# An antibody Fv against the IPT/TIG domain of Plexin-2

A glutamate stands out in this site on the IPT/TIG domain of Plexin-2 from Caenorhabditis briggsae. It sits in a loop, with prolines and a phenylalanine on one side and isoleucines on the other, so a binder meets a negative charge amid nonpolar side chains. The complexes described here are computed models, and every binding outcome is a prediction drawn from them, not a measurement.

Target: PSVNSIFPLSSFKAGGRIVSVQGSSFNTVQSARMFLISSPTPPFEIISDLAPCHIINSTLMTCMTPKILETITRRVEYTRQPVGFLMD

Starting Fv: VH: QVQLVQSGAEVKKPGASVKVSCKASGYTFTDYNMHWVRQAPGQGLEWVGWIHPKLGITFYAQKFRGRVTMTRDTSISTAYMELSRLRSDDTAVYYCARRFGDPGRYSYGIGPWGRGTLVTVSS VL: QAVLTQPPSVSGAPGQRVTISCTGSSSNKINFDYAHWYQQLPGTAPKLLIYEYNNRPSGVPDRFSGSKSGTSASLAITGLQAEDEADYYCQSADDSDNARVFGGGTQLTVL

In silico complex, binder last:
């Protein structure tokens, strides 16, 4: 599976909002979780909790936005928050 | 002050498994990724992987996928690395090391480091 | 796989300046903004010496400094002292898979 786009791309700091995720092969995935990462390119680390996604079809899912871990201080703020996905 | 106290030296035969521990103190254990790095005698440093201690999510170097498992017990602030199907070329000092950073400063550097655990694999 | 290449050894006299290079040797991209340097004294664990190419952790003397170009990072040690005799490692990340990568290390001898 792969991810092509996410809408909306607003701030995720507090978490708990719903975003739409477009991609491919989501029909091969039993569960998906979204998380935030510290940078869009390596090196990066996970800076949030995991948030659930609801798979709609092979090209679309919706995800809750995860909350940034309170004790992590980031050096760089991005207008489009880098994200990652765990897909089982 | 930050301390990483590792378990003692191990001697293993080929084919066995070893589990090394790393007990952390002096900081909030779940706030910092823990790395594992090894160093064979007379050789350089080799990154094995990291664990996100809050989530339990791991990332392993390709060379070790399928043989290494990293876990943690947050109730005792302890990280673990288990390496299975040991070979003689797994003989090395295995270090745990925390992601670097102070309050207000995030970094991808690695430190402080534990003192290391010597694992010897011999027949 | 990304590879970081360092000279196997360098040497200098007390008070002199030495540099240690760290070069990407493959087609894989290394972002040297995130090059780090470690000092390993004989019989001890490594210690972070420089992070994000030119920053010093608290307690590291300013005679240690770092720099970068698009294809390499460099560690400079000025006012060389006997206690600087150690192995030095650079480290960054492979931009293809987020794996951390160490250079092969450089043995510094103080003459």

Numbering runs sequentially along each chain. Binder residues carry VH or VL, and residues with no chain label belong to the target.

The glutamate is E45. At the start it forms salt bridges with VH R99 and VL R100 and a hydrogen bond with VH Y106. VL covers P42 to F44, while the second binding loop of VH lies against I46, D49 and L50. Each step mutates the template, meaning the best design so far, and is compared with it.

## The flanks of E45 and the base of CDR-H3

Step 1 combines VH H52I, VH L55N and VL N98I. VH H52 rests on I46 and hydrogen-bonds to its backbone, and VH L55 touches L50. VL N98 lies against P42 and F44 and bonds to the F44 backbone.

The variant underperforms in silico, and its placement on the target is too uncertain to assign contacts. Isoleucine side chains cannot form hydrogen bonds, so both links to the target backbone are probably lost, though the polar asparagine beside L50 may also contribute.

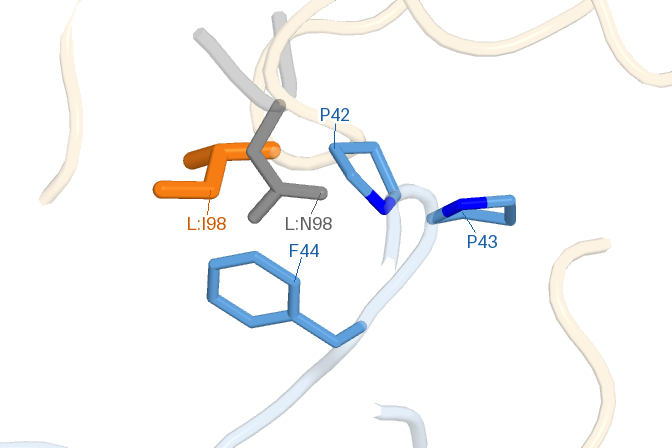
VL N98I, overlaid on the earlier pose beside P42, P43 and F44, with the old side chain gray, the new one orange and target residues blue. Here and below, any dashes link polar atoms that lie close in one sampled model; the text counts only contacts that most of the models share.

Step 2 makes the single mutation VH I110L, at a CDR-H3 position with no lasting target contact. Predicted affinity rises, and the variant becomes the template.

The leucine also stays off the target. Elsewhere, VH N33 gains a hydrogen bond to E45, and VH R99 stops packing against it. The different branching may adjust how the loop sits, an indirect effect that the contacts cannot confirm.

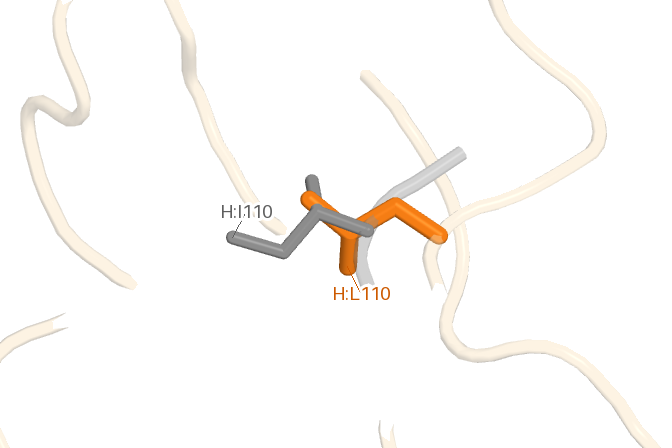
VH I110L, with no target residue near enough to be drawn.

Step 3 brings in VH G101D, VL N55Q and VL D95L. The first two positions make no consistent contact, and VL D95 only grazes T41 and P42. This design outperforms the template in silico, so all three mutations carry forward.

VH D101 forms a salt bridge with R75, VL L95 settles against P42, and VL Q55 remains away from the target. The bond from VH N33 to E45 drops out. Either the new charge pair or the nonpolar contact with the proline ring could account for the gain.

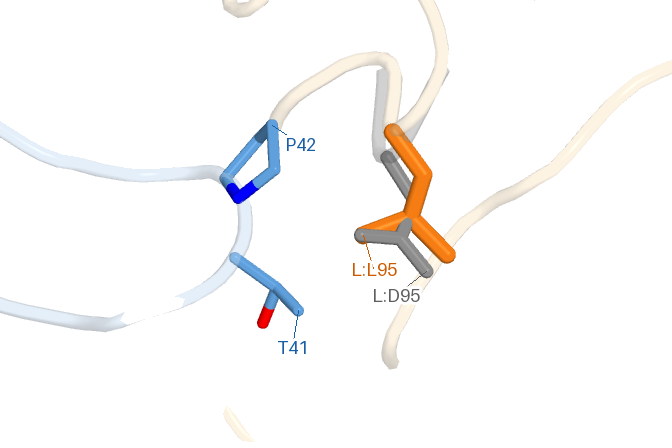
VL D95L beside target T41 and P42.

## CDR-H3 and the target's P42 to E45 stretch

Step 4 tests VH Y106P, VL Y34R and VL D94E. VH Y106 lies against S38, E45, I47 and I72 and hydrogen-bonds to E45. VL Y34 rests on P43, and VL D94 brushes P42. Predicted affinity falls, and the template stays.

The proline makes only a faint contact with T73, while both VL replacements keep their predecessors' contacts. The pose shifts, and links to T71, R75 and the P43 backbone disappear. Losing a large ring that spans two target loops is the likeliest cause, although it is not tested alone.

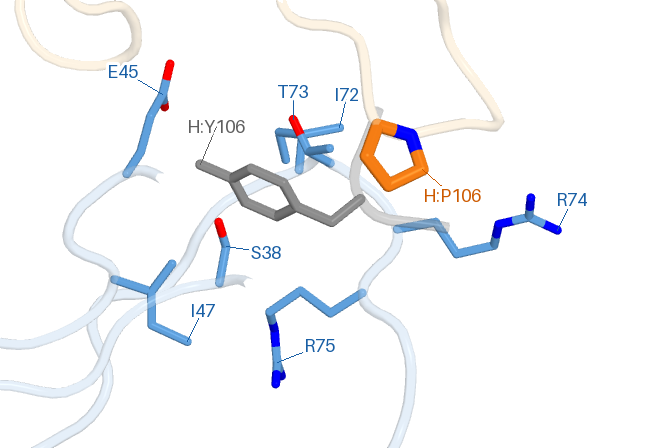
VH Y106P with target S38, E45, I47 and I72 through R75.

Step 5 pairs VH Y108F with VL L95Y. VH Y108 sits against P43 and F44 and hydrogen-bonds to S38 and the P43 backbone, while VL L95 contacts P42. The pair underperforms in silico by a wide margin.

Phenylalanine still covers P43 and F44 and also touches E45, but without the hydroxyl it loses the hydrogen bonds. VL Y95 hardly reaches P42. New bonds from VH N33 and VH H35 to E45 do not compensate. The missing hydroxyl and the bulkier VL side chain are both plausible costs.

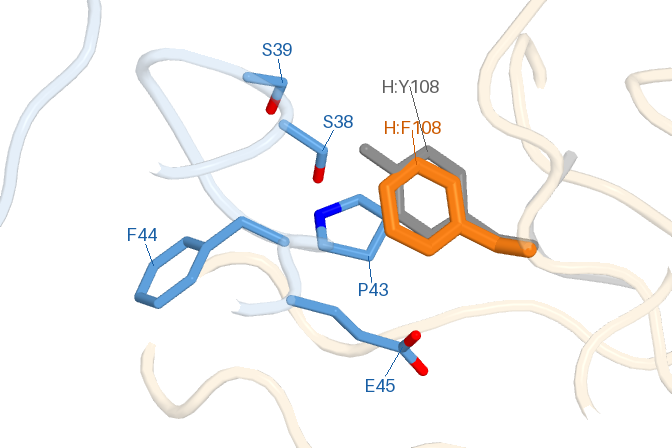
VH Y108F among target S38, S39, P43, F44 and E45.

Step 6 introduces VH D31N, VL A93G and VL D94E. VH D31 touches T71 and hydrogen-bonds to it, VL A93 contacts P43, and VL D94 skims P42. Predicted affinity is about level, and the template is kept.

VH N31 still touches T71 but loses the bond, VL G93 leaves P43, and VL E94 remains marginal. VH N33 and VH H35 gain bonds to E45, so the losses may be either minor or offset.

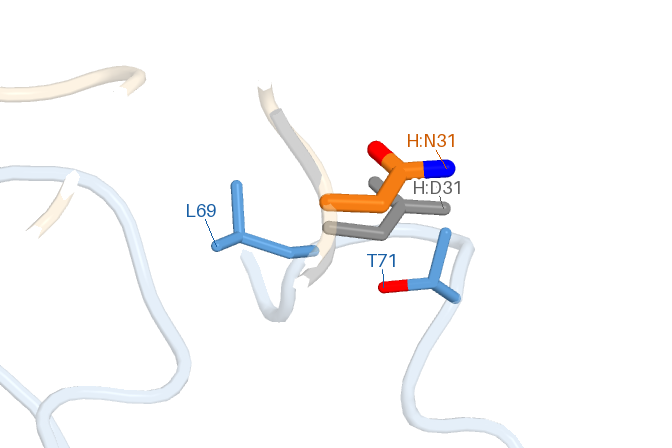
VH D31N near target L69 and T71.

Step 7 applies VH R99E and VL D94V. VH R99 forms a salt bridge with E45 but also lies near the positive R75, and VL D94 has only a glancing contact with P42. Predicted affinity falls steeply.

No reliable pose emerges, so the new contacts are unknown. The charge reversal would put a carboxylate near E45, and that repulsion probably outweighs any attraction to R75.

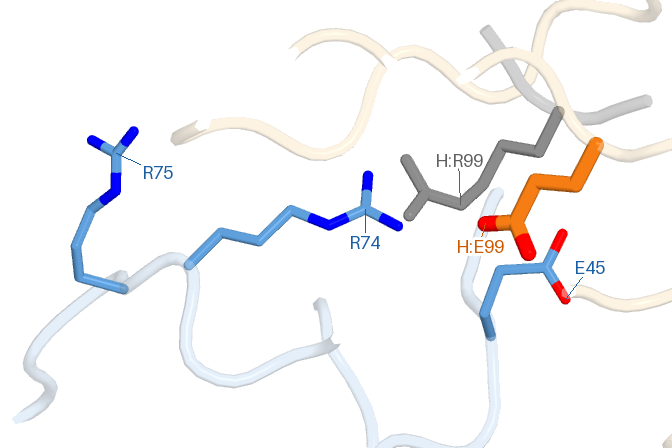
VH R99E with target E45, R74 and R75.

## The I46 to L50 patch and its neighbors

Step 8 makes VH L55I and VH P103E. VH L55 contacts only L50, and VH P103 grazes R75. The variant outperforms the template in silico and replaces it.

VH I55 reaches I46 and D49 as well as L50, while VH E103 lightly touches T73 and R74. VH Y32 now meets T71, and VH N33 and VH H35 bond to E45, although VH D101 loses its salt bridge to R75. The beta-branched isoleucine seems to fit this largely nonpolar patch more closely, and removing the proline may also let CDR-H3 resettle.

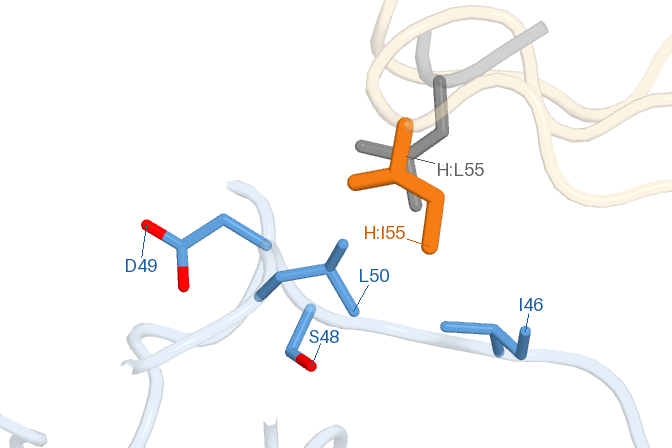
VH L55I beside target I46, S48, D49 and L50.

Step 9 combines VH Y32I, VH H52Y and VH Y108K. VH Y32 rests on T71. VH H52 touches I46 and L69 and bonds to the backbones of I46 and S48. VH Y108 covers P43 to E45 and bonds to S38 and the P43 backbone. In silico, the design underperforms heavily.

VH I32 loses the target, VH Y52 retains only packing against I46, and VH K108 only packing against P43. A new salt bridge from VH R99 to E70 does not rescue it. The lost hydrogen bonds probably depend on a reach and geometry that these polar replacements cannot reproduce.

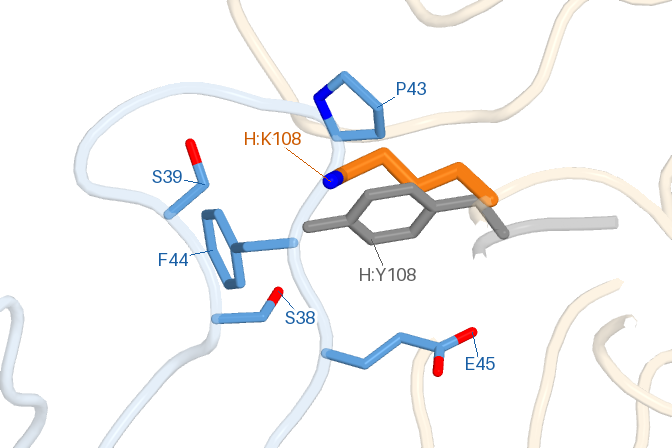
VH Y108K among target S38, S39, P43, F44 and E45.

Step 10 tries VH D31N, VL L95Y and the reversion VH I55L. In the template, VH D31 bonds to T71, VL L95 contacts P42, and VH I55 spans I46, D49 and L50. Predicted affinity falls sharply.

The T71 bond goes, the P42 contact fades, and VH L55 touches only L50. VH H52 also loses L69 and its bond to S48. Since VH D31N was tolerated in step 6, the reversion and the tyrosine are the stronger suspects.

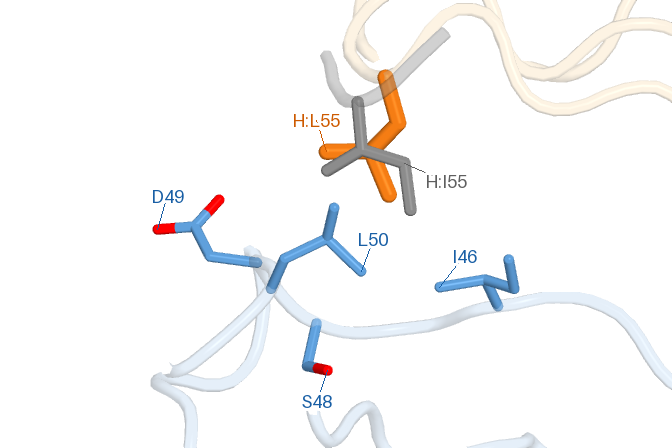
VH I55L beside target I46, S48, D49 and L50.

## From P42 across E45 to the T71 loop

Step 11 introduces VH D31S, VH E103W and VL L95M. VH D31 bonds to T71, VH E103 brushes T73 and R74, and VL L95 rests on P42. The variant roughly matches the template in silico and is not adopted.

Serine touches T71 without bonding, and methionine only skims P42. VH W103 and VH D102 gain backbone hydrogen bonds with R74. Small gains and losses may cancel, or these positions may simply be tolerant.

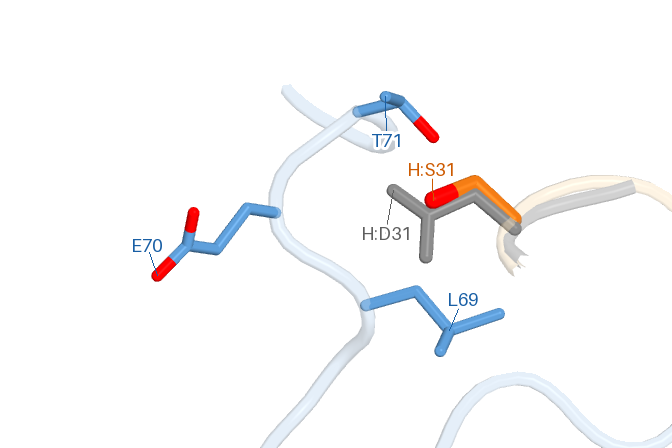
VH D31S near target L69, E70 and T71.

Step 12 tests VL L95E alone, replacing the leucine that lies against P42. Predicted affinity holds about steady, and the template keeps its leucine.

Glutamate also packs against P42, presumably through its methylene groups. This contact evidently does not require a fully nonpolar side chain.

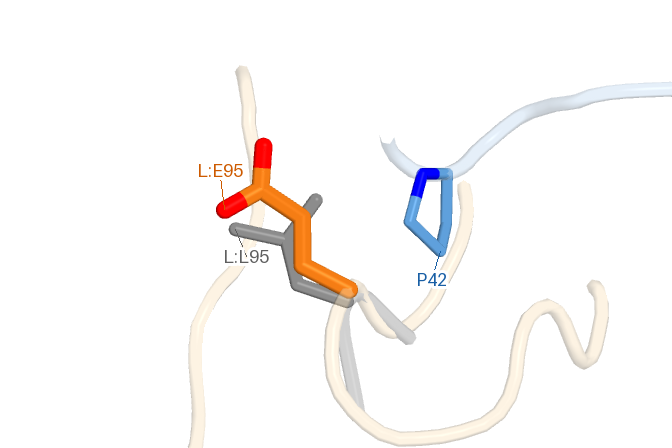
VL L95E beside target P42.

Step 13 pairs VH R99N with VH Y108N. In this template VH R99 only grazes E45 and I72, whereas VH Y108 covers P43 to E45 and bonds to S38 and the P43 backbone. A large fall in predicted affinity follows.

VH N99 touches E45 and bonds to it. VH N108 keeps contact with P43 and E45 but loses F44 and the tyrosine's hydrogen bonds. The bonds from VH H35 to E45 and from VH H52 to S48 also go. Losing the tyrosine fits steps 5 and 9 as an explanation, though removing a positive charge near E45 may add to the cost.

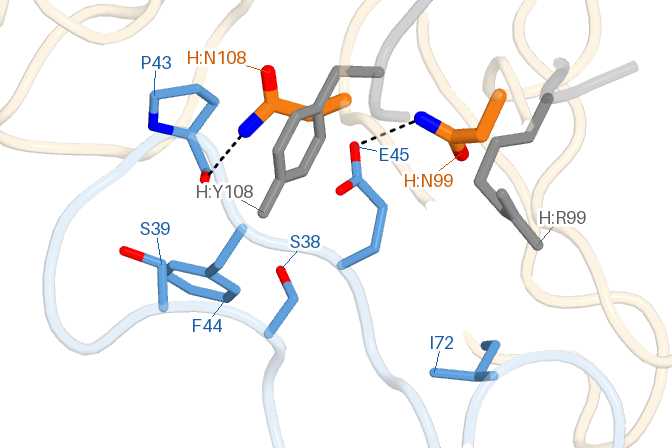
VH Y108N and VH R99N with target S38, P43, F44, E45 and I72.

Step 14 combines VH D31N, VH E103R and VL L95Y. The outgoing residues respectively bond to T71, brush T73 and R74, and rest on P42. The design underperforms in silico.

VH N31 loses the T71 bond, VH R103 makes a backbone hydrogen bond with R74, and VL Y95 scarcely meets P42. Arginine near R74 may be repelled. VL L95Y has also accompanied a fall each time it has appeared. Because methionine loosens the same contact without an evident penalty, the ring's bulk may be the problem.

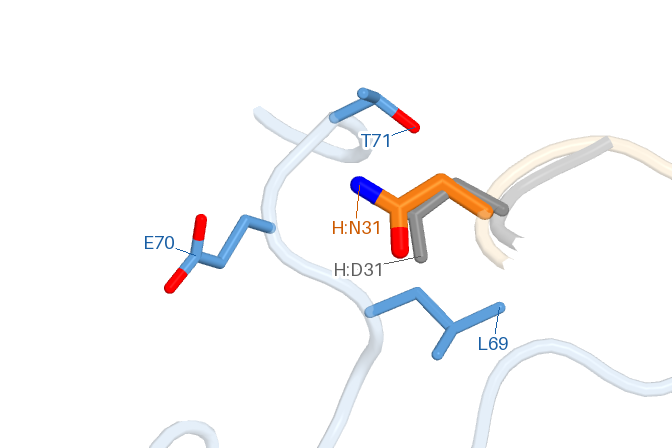
VH D31N with target L69, E70 and T71.

## Around VH Y106 and VH H52

Step 15 makes VH S107T and VL D33N, neither at a position in regular contact with the target. Predicted affinity rises, and both mutations enter the template.

The new side chains also stay off the target, but VH D102 gains a backbone hydrogen bond with R74. That bond appeared in step 11 without a net gain, so the contacts do not fully explain the result. Threonine may steady the loop between VH Y106 and VH Y108, or removing the VL charge may help.

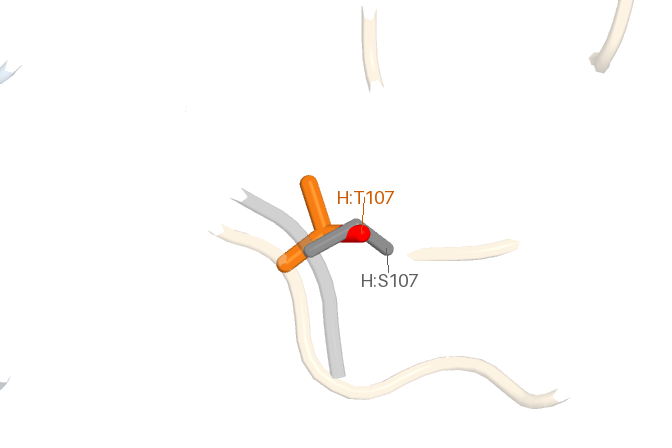
VH S107T, with no target residue within drawing range.

Step 16 pairs VH W50N with VH H52I. VH W50 lightly touches E45 and I46, while VH H52 rests on I46 and bonds to the backbones of I46 and S48. The variant underperforms greatly in silico.

VH I52 keeps the I46 contact but loses the hydrogen bonds, and VH N50 only grazes E45. VH D31 loses a bond to the T71 backbone, while VH Y106 gains a backbone bond with R74. The histidine's missing bonds probably matter, and removing the tryptophan may also leave neighboring side chains unsupported.

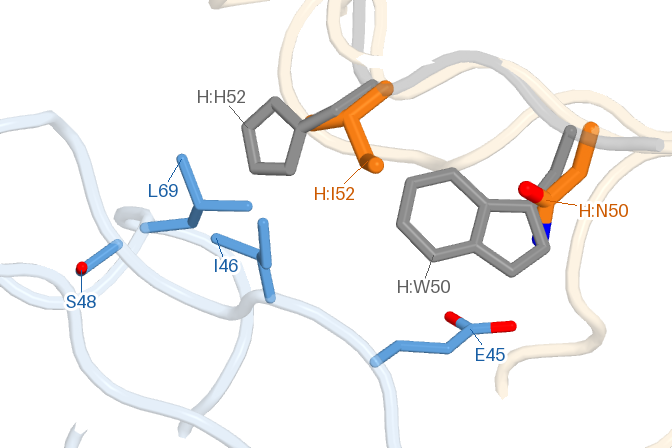
VH H52I and VH W50N with target E45, I46, S48 and L69.

## The whole interface

The best design is the template from step 15. It carries VH L55I, VH G101D, VH P103E, VH S107T and VH I110L, together with VL D33N, VL N55Q and VL D95L. It far outperforms the starting Fv in silico, and its interface is modeled with moderate confidence.

Final Fv: VH: QVQLVQSGAEVKKPGASVKVSCKASGYTFTDYNMHWVRQAPGQGLEWVGWIHPKIGITFYAQKFRGRVTMTRDTSISTAYMELSRLRSDDTAVYYCARRFDDEGRYTYGLGPWGRGTLVTVSS VL: QAVLTQPPSVSGAPGQRVTISCTGSSSNKINFNYAHWYQQLPGTAPKLLIYEYNQRPSGVPDRFSGSKSGTSASLAITGLQAEDEADYYCQSADLSDNARVFGGGTQLTVL

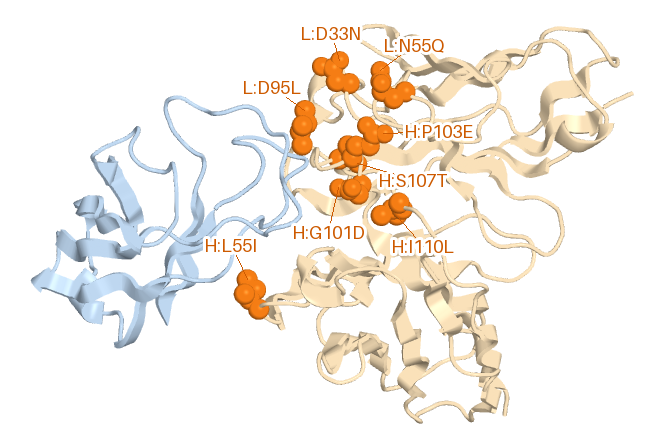
The whole final complex, with the target pale blue, the binder pale orange and side chains that differ from the start as orange spheres.

The predictions favor a binder that surrounds E45 with a positive charge and hydrogen-bond donors, here VL R100, VH N33, VH H35 and VH Y106. They also favor side chains that both pack and hydrogen-bond along that loop: tyrosines at VH 106 and VH 108, histidine at VH 52 and asparagine at VL 98. Most mutations come in groups, so these individual preferences remain inferences.

Around that core, the models favor isoleucine at VH 55 against I46, D49 and L50, and accept leucine or glutamate at VL 95 against P42. VH 31 appears to tolerate other small polar residues. Conservative changes away from the target can also raise predicted affinity, as VH I110L shows.

The predictions argue against an acid at VH 99, a tyrosine at VL 95, and a proline in place of VH Y106. Most consistently, they disfavor variants that replace VH H52 or VH Y108, even when the new side chain keeps the packing and gives up only the hydrogen bonds.